# Reshaping a nanobody against guanylate kinase

The target, guanylate kinase from Pasteurellaceae (possibly a single domain): MKTIFILPPSREELKKRLVGRGQDSEETIAKRMAEAKSEISHYSEFDYVIVNDDFQQALSELKAILTAERLKLASQEIRHKALIEQLLAK

The starting binder, a 126-residue nanobody: QVQLVESGGGLVQAGGSLRLSCAASGRTDSIGMVGWFRQAPGKEREIVGAIDWSGGSTYYADSVRGRVTISRDYAQNTVYLQMNSLKPEDTAVYYCAASGVENKGYFIFEEAFDYWGQGTQVTVSS

Predicted structure:
Amino acid sequence: MKTIFILPPSREELKKRLVGRGQDSEETIAKRMAEAKSEISHYSEFDYVIVNDDFQQALSELKAILTAERLKLASQEIRHKALIEQLLAK
Amino acid sequence: QVQLVESGGGLVQAGGSLRLSCAASGRTDSIGMVGWFRQAPGKEREIVGAIDWSGGSTYYADSVRGRVTISRDYAQNTVYLQMNSLKPEDTAVYYCAASGVENKGYFIFEEAFDYWGQGTQVTVSS
Repeated sequence: MKTIFILPPSREELKKRLVGRGQDSEETIAKRMAEAKSEISHYSEFDYVIVNDDFQQALSELKAILTAERLKLASQEIRHKALIEQLLAK
Repeated sequence: QVQLVESGGGLVQAGGSLRLSCAASGRTDSIGMVGWFRQAPGKEREIVGAIDWSGGSTYYADSVRGRVTISRDYAQNTVYLQMNSLKPEDTAVYYCAASGVENKGYFIFEEAFDYWGQGTQVTVSS
């Protein structure tokens, strides 16, 4: 199984996504930012990282990863077993 | 292949609570994460939240943050969506979905999910 971590494009965007509807205290926001920083520090444990700045570009990158994983030999041998057997027949 | 079956939907008054269940069967060892999505009439389907299958890390959309909890029962291969403080705008068909990858961080792509349940209707009356 492959793991993909999706990052926000900046610290400013991260903060915007962690701020509620303007009701949160500065201490609540700082706690959320610290928690987010801790989660992001694990980025090197993931197989892939995507920065979601432009949505369509990030979606294209995700689709590329999924396609590449489907094309790996182990998967394709199973998917195309009949074809491979046919091509290798005497 | 993974099969997903939702249950627990229904009619509830505003301010009430409801727990949805998503039972997984088949190749459950191939699941990386389970997500809950919803689609209200006339709107696009949107994520509610997600949970890693093995690690238990959760993600929640801003629209439901603080009001929902996603959990997993390993013995039953079941994922739950607990919804509290329900509002009429929570009325939707709720779907569970499974992905063969862990897609987490600060955005969850619906396109990473390959297996989908049939959906269960949740109606919140005023």

The site centred on a target strand, Lys2 to Ile6, flanked by helices and loops. The binder's CDR3 loop lay alongside it, with Glu102, Lys104 and Tyr106 making backbone hydrogen bonds to it. Binder Tyr106 also reached target Pro8, Leu14, Ala36 and Ile40, while binder Phe109 covered a hydrophobic patch formed by target Ile6, Phe55, Ala58, Leu59 and Leu62.

Every structure and outcome here was computed, with no lab measurement. Each mutant was made from, and compared with, the best so far, called the working design. Numbering is sequential along each chain, and all replacements are in the binder's CDR3 unless noted.

## Mutant 1

With Gly32→Ser (CDR1), Gly100→Ala and Gly105→Asp, predicted binding weakened. The first two glycines had grazed target Met1, and the third target Phe5 and Ile6. The mutant could not be placed reliably, leaving the cause open.

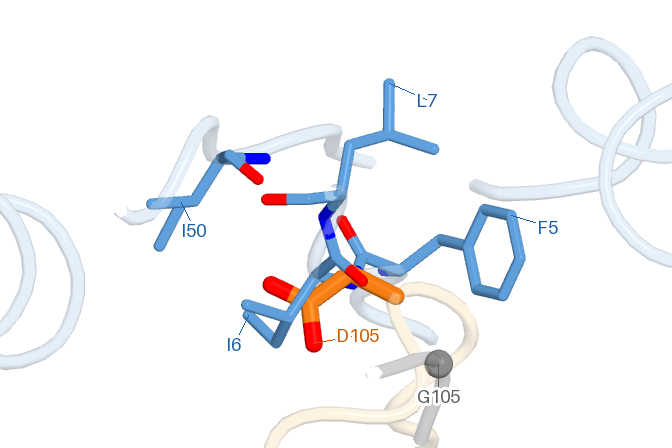
Gly105→Asp laid onto the earlier design's pose near target Phe5 and Ile6, with the old residue gray, the new orange and the target's blue. The close-ups each come from a single predicted structure, whose polar contacts are dashed; the text goes by what most predictions agree on, which may be fewer bonds.

## Mutant 2

Gly100→Thr with Tyr106→Ile was computed to be unfavorable for binding. No dependable pose emerged. Isoleucine lacks the reach of the tyrosine ring and the hydroxyl suited to hydrogen bonding with target Glu39, either of which may have mattered.

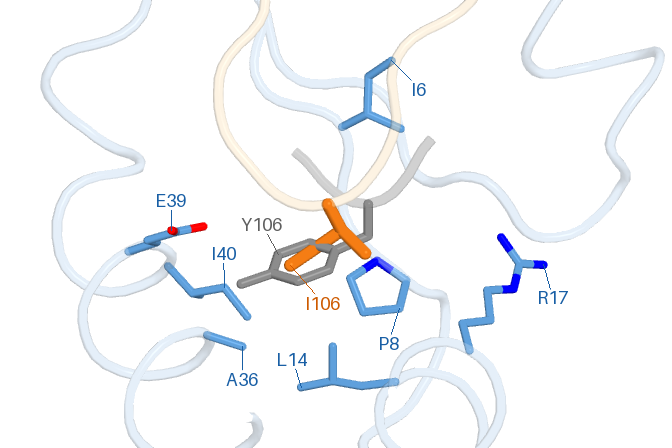
Tyr106→Ile near target Pro8, Leu14 and Glu39.

## Mutant 3

Predicted affinity improved after Phe107→Tyr and Asp114→Glu, and this became the working design. Binder Tyr107 kept target Phe55 but left Ile6; position 114 had no consistent contact before or after. Binder Tyr106 traded packing against target Ala36 and Ile40 for Ile6, Leu7 and Arg17. These shifts did not clearly explain the gain.

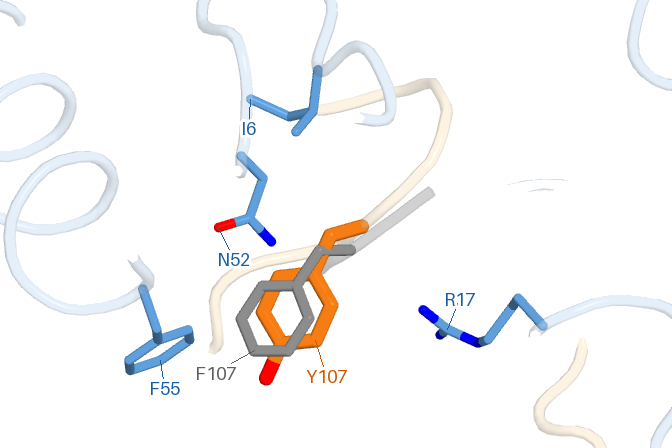
Phe107→Tyr near target Ile6 and Phe55.

## Mutant 4

The Gly100→Thr, Tyr106→Asn mutant seemed, in the model, to bind less strongly. Binder Thr100 stayed marginal. Asn106 kept the backbone bond to target Ile6 and hydrogen-bonded to Arg17, but no longer reached Leu14, suggesting that a short polar side chain underfilled this pocket.

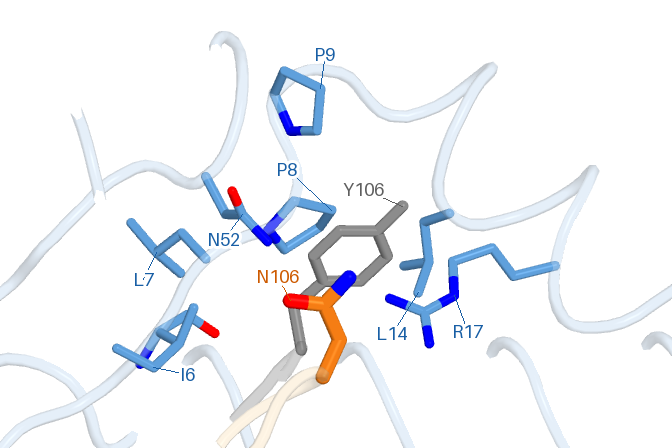
Tyr106→Asn near target Pro8, Leu14 and Arg17.

## Mutant 5

Modelled engagement waned sharply with Gly105→Asp, Phe109→Leu and Ala112→Ile. The mutant had no trustworthy placement. Leucine offers less surface for the target's Phe55 patch, and isoleucine could crowd target Leu62, where the alanine had rested.

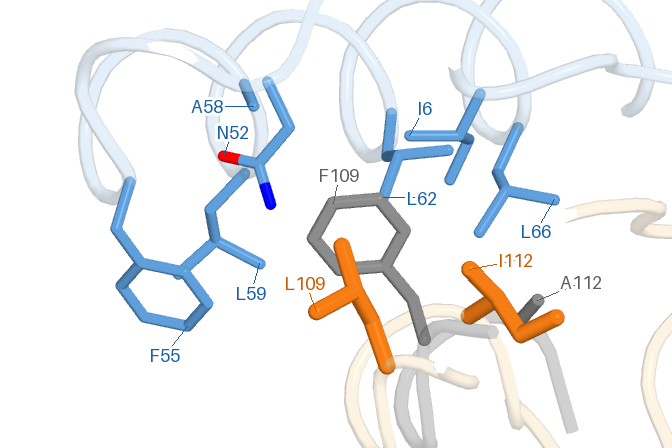
Phe109→Leu and Ala112→Ile near target Phe55 and Leu62.

## Mutant 6

With Tyr106→Gln, Tyr107→Val and Phe109→Trp, binding was expected to weaken greatly. The pose was again uncertain. Rings that had met target Leu14 and Phe55 were removed as another was enlarged, so blame could not be apportioned.

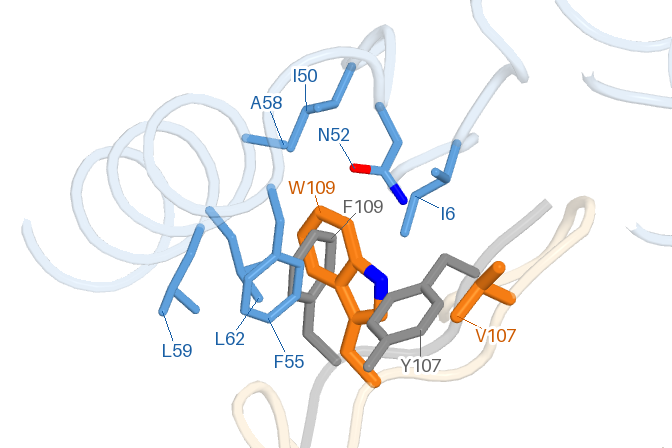
Phe109→Trp and Tyr107→Val near target Ile6, Phe55 and Leu62.

## Mutant 7

Gly100→Glu with Lys104→Asn was predicted to be strongly unfavorable. Binder Lys104 had paired with the target strand and leaned against target Phe46. Asparagine lacks its long carbon chain and its charge, though without a credible pose any explanation was tentative.

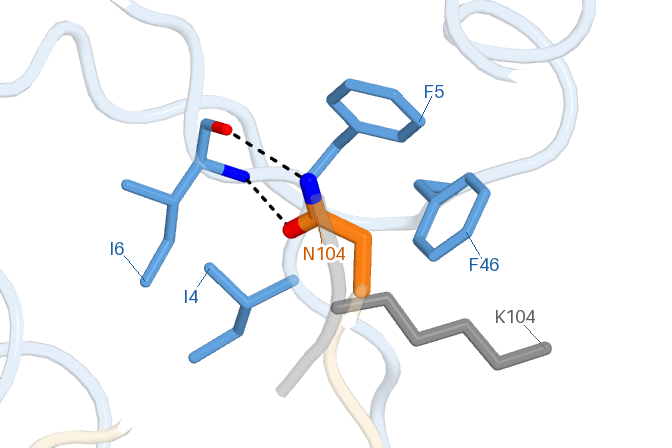
Lys104→Asn near target Ile4, Ile6 and Phe46.

## Mutant 8

Computed affinity was reduced after Gly32→His (CDR1), Tyr59→Trp (CDR2) and Tyr106→Ser. Binder His32 settled against target Met1, while position 59 lost its faint touch on target Arg17. Ser106 added a hydrogen bond to the target's Ile6 backbone but gave up Leu7, Leu14 and Arg17, probably a poor exchange.

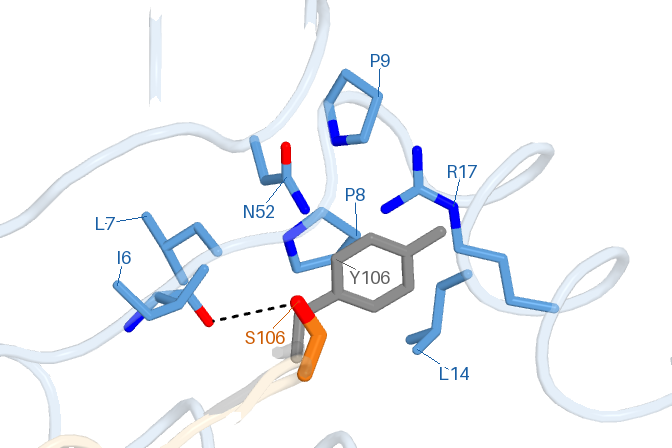
Tyr106→Ser near target Ile6, Pro8 and Leu14.

## Mutant 9

The Gly100→Leu, Tyr106→Phe, Tyr107→Glu mutant appeared, by prediction, to bind less strongly. Binder Leu100 remained peripheral, and Phe106 reached target Ala36 and Ile40. Glu107 left target Phe55, forming a salt bridge with Arg17 and a hydrogen bond to Asn52. Such attractive contacts did not account for the loss.

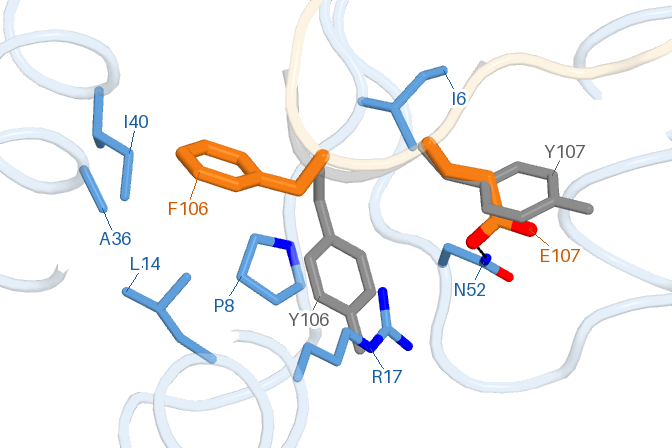
Tyr106→Phe and Tyr107→Glu near target Arg17, Ile40 and Asn52.

## Mutant 10

Predicted engagement intensified with Asn103→Leu and Tyr106→Phe, and both were carried forward. Binder Leu103 pressed against target Ile4, which asparagine had only brushed. Phe106 moved away from target Leu7 and Arg17 toward Phe5, Ala36, Glu39 and Ile40. Nonpolar side chains plausibly suited these largely hydrophobic surfaces, although Phe106 had also appeared in the losing mutant 9.

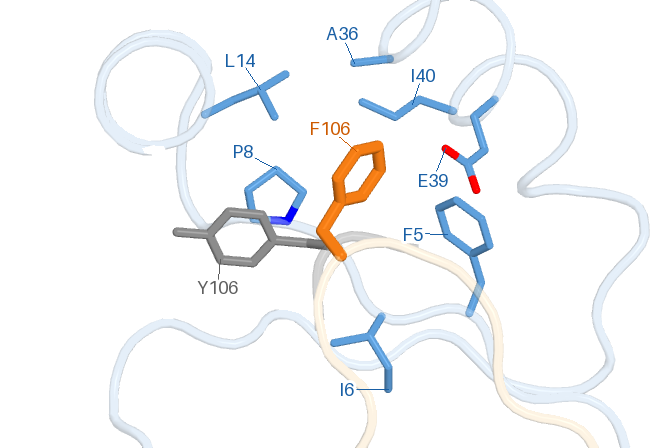
Tyr106→Phe near target Phe5, Ala36 and Ile40.

## Mutant 11

With Leu103→Arg and Phe109→Ile, modelled binding weakened severely. No convincing complex formed. A charge beside target Ile4 and the loss of a ring over the target's Phe55 patch were both possible causes.

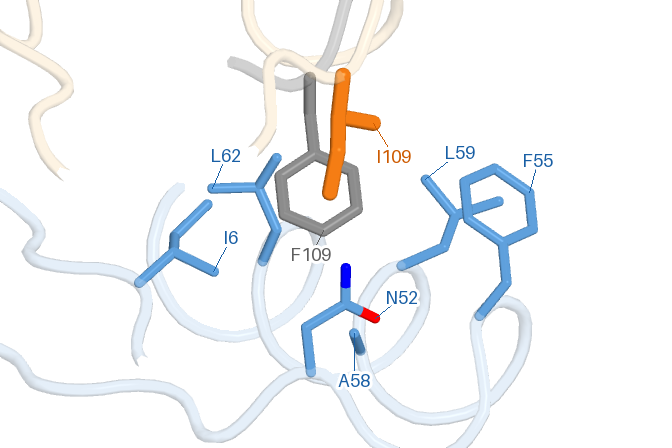
Phe109→Ile near target Phe55, Leu59 and Leu62.

## Mutant 12

Gly100→Ser, Leu103→Ile and Ala112→Gly were together about neutral for predicted binding, and were not kept. Binder Ser100 only skimmed the target, position 103 switched from target Ile4 to Ile6, and Gly112 loosened its contact with target Leu62. Small effects may have cancelled.

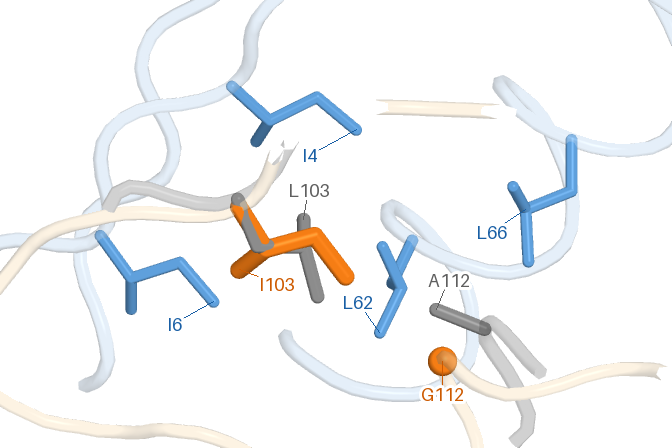
Leu103→Ile and Ala112→Gly near target Ile4, Ile6 and Leu62.

## Mutant 13

Expected affinity fell steeply after Gly105→Asp, Tyr107→Arg and Glu111→Ser. Binder Asp105 lay against target Ile6, while Arg107 and Ser111 largely let go of target Phe55 and Leu59, respectively. Binder Phe106 lost its backbone bond to target Ile6, hinting that the strand pairing had been disturbed.

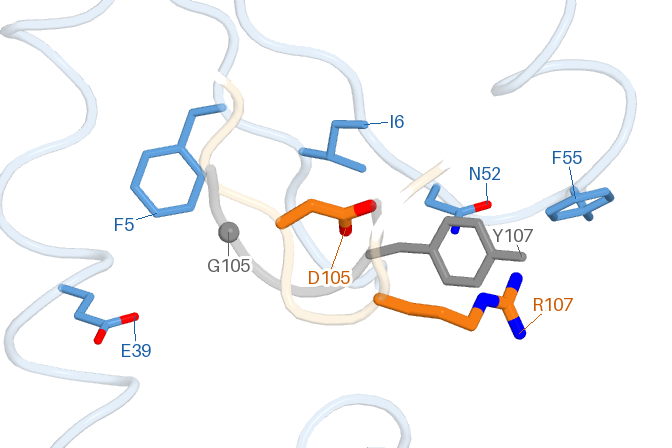
Tyr107→Arg and Gly105→Asp near target Ile6, Glu39 and Phe55.

## Mutant 14

The Leu103→Ile, Tyr107→Gly, Phe109→Trp mutant was modelled as binding more strongly, and became the working design. Binder Ile103 moved to target Ile6, and Gly107 gave up target Phe55. Trp109 kept most of the hydrophobic patch, exchanging target Leu59 for Asn52, and binder Phe106 gained a backbone hydrogen bond to that asparagine.

Tryptophan had also featured in the losing mutant 6. Perhaps glycine made room for it here, or the retained ring at 106 made the difference.

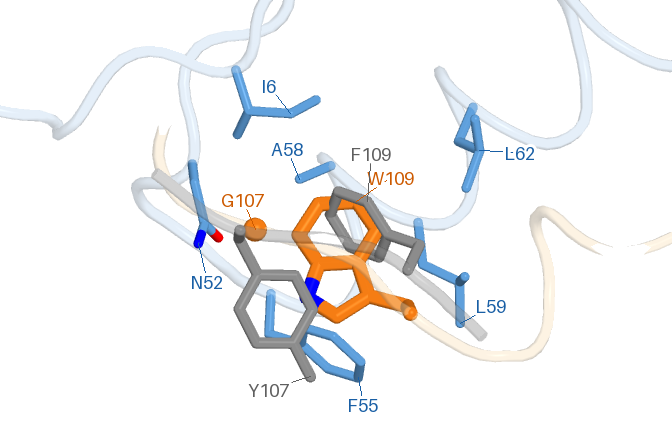
Phe109→Trp and Tyr107→Gly near target Ile6, Asn52 and Phe55.

## Mutant 15

Computed engagement waned markedly with Glu102→Trp, Trp109→Phe and Glu114→Trp. Binder Trp102 preserved the strand contacts, Phe109 swapped target Asn52 for Leu59, and binder Ala112 left target Leu62. Glu114 had by now lain against target Arg70; tryptophan kept that contact and added Leu66, but removed a complementary charge. No single cause stood out.

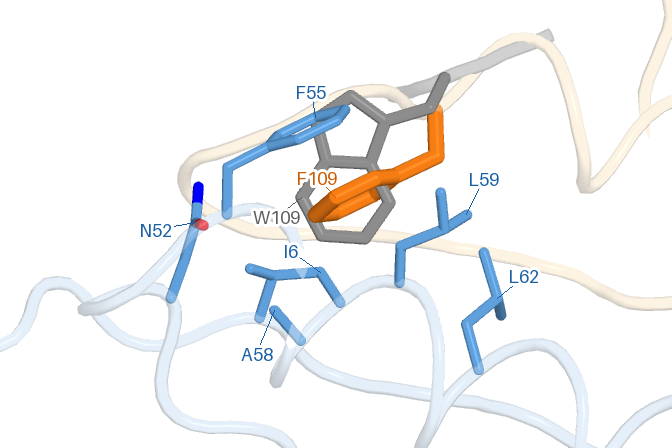
Trp109→Phe near target Asn52, Phe55 and Leu59.

## Mutant 16

With Gly32→Glu (CDR1) and Gly107→Pro, predicted binding weakened greatly. Binder Glu32 met target Met1 as binder Glu102 left it. Pro107 made little contact, and binder Phe106 lost its bond to target Asn52, possibly because proline restricted the loop's backbone.

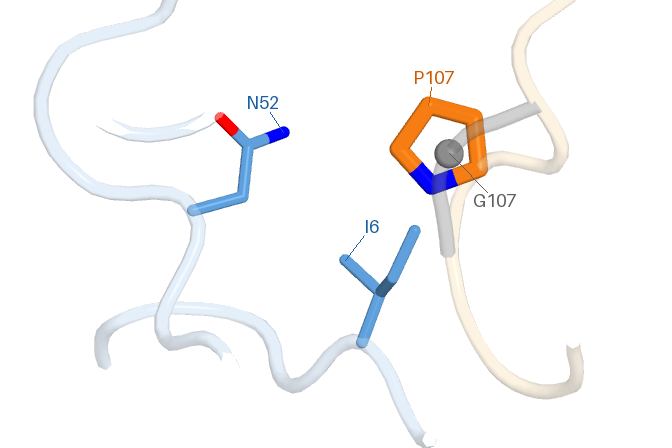
Gly107→Pro near target Ile6 and Asn52.

## Mutant 17

Lys104→Asp with Gly107→Ser was computed to be highly unfavorable. Binder Asp104 kept the strand pairing but put a negative charge near target Glu39, a likely repulsion. Ser107 hydrogen-bonded to target Asn52, while binder Phe106 lost its own bond there.

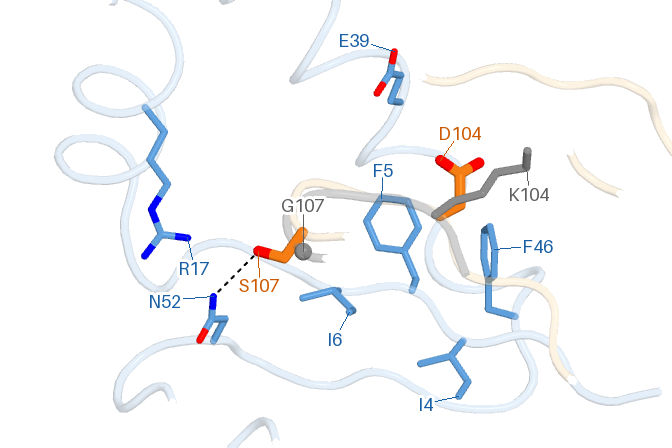
Lys104→Asp and Gly107→Ser near target Glu39, Phe46 and Asn52.

## Mutant 18

Predicted affinity was reduced after Ile103→Leu and Glu114→Ser. Binder position 103 returned from target Ile6 to Ile4, and Ser114 no longer reached target Arg70. Since leucine had served well in mutant 10, the lost arginine contact was a reasonable suspect, though unproven.

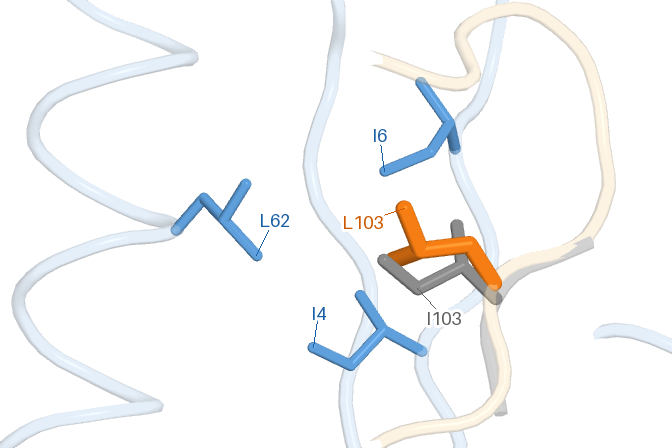
Ile103→Leu near target Ile4 and Ile6.

## Mutant 19

The Val101→Phe, Gly105→Tyr, Phe106→Ser mutant seemed, in the model, to bind far less strongly. Binder Phe101 added target Ile65 and Glu69, and Tyr105 took over the target pocket around Leu14. Ser106, however, lacked the backbone bonds to target Ile6 and Asn52. Filling the pocket from the neighbouring position apparently could not make up for them.

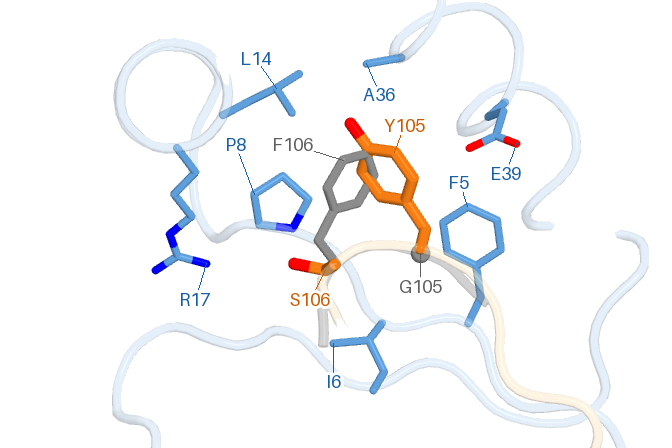
Phe106→Ser and Gly105→Tyr near target Ile6, Leu14 and Ala36.

## What this target wants from a binder

Mutant 14 was the best overall, with a confidently modelled interface and far better predicted binding than the start. It carried Asn103→Ile, Tyr106→Phe, Phe107→Gly, Phe109→Trp and Asp114→Glu.

Its sequence: QVQLVESGGGLVQAGGSLRLSCAASGRTDSIGMVGWFRQAPGKEREIVGAIDWSGGSTYYADSVRGRVTISRDYAQNTVYLQMNSLKPEDTAVYYCAASGVEIKGFGIWEEAFEYWGQGTQVTVSS

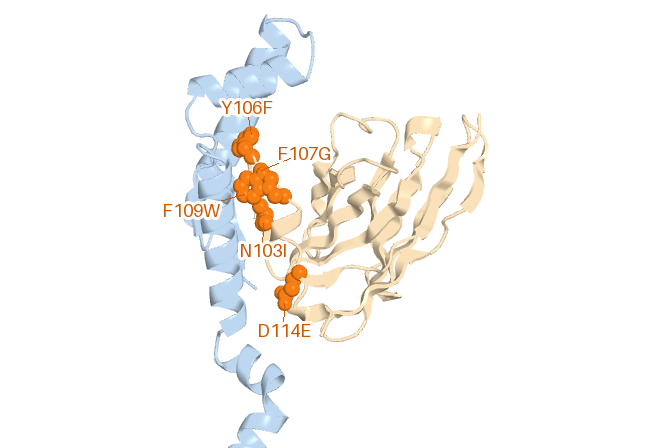
The final complex, with the target pale blue, the binder pale orange and the side chains that differ from the start as orange spheres.

Because replacements came in groups, each preference is an inference. The predictions favor a CDR3 that pairs with the target's Lys2–Ile6 strand through the backbones of binder positions 102, 104 and 106, with nonpolar Val101 and Ile or Leu at 103 alongside. They favor two aromatic anchors on the binder: Phe or Tyr at 106 in the target's Pro8 and Leu14 pocket, and a ring at 109 over target Phe55 and Leu62, best as Trp together with Gly107. Binder Lys104 near target Glu39, and Glu111 and Glu114 near target Lys63 and Arg70, offer complementary charge.

The predictions argue against non-aromatic residues at binder positions 106 and 109, an acid at 104, proline or a charge at 107, bulk at 100, and replacing Gly105.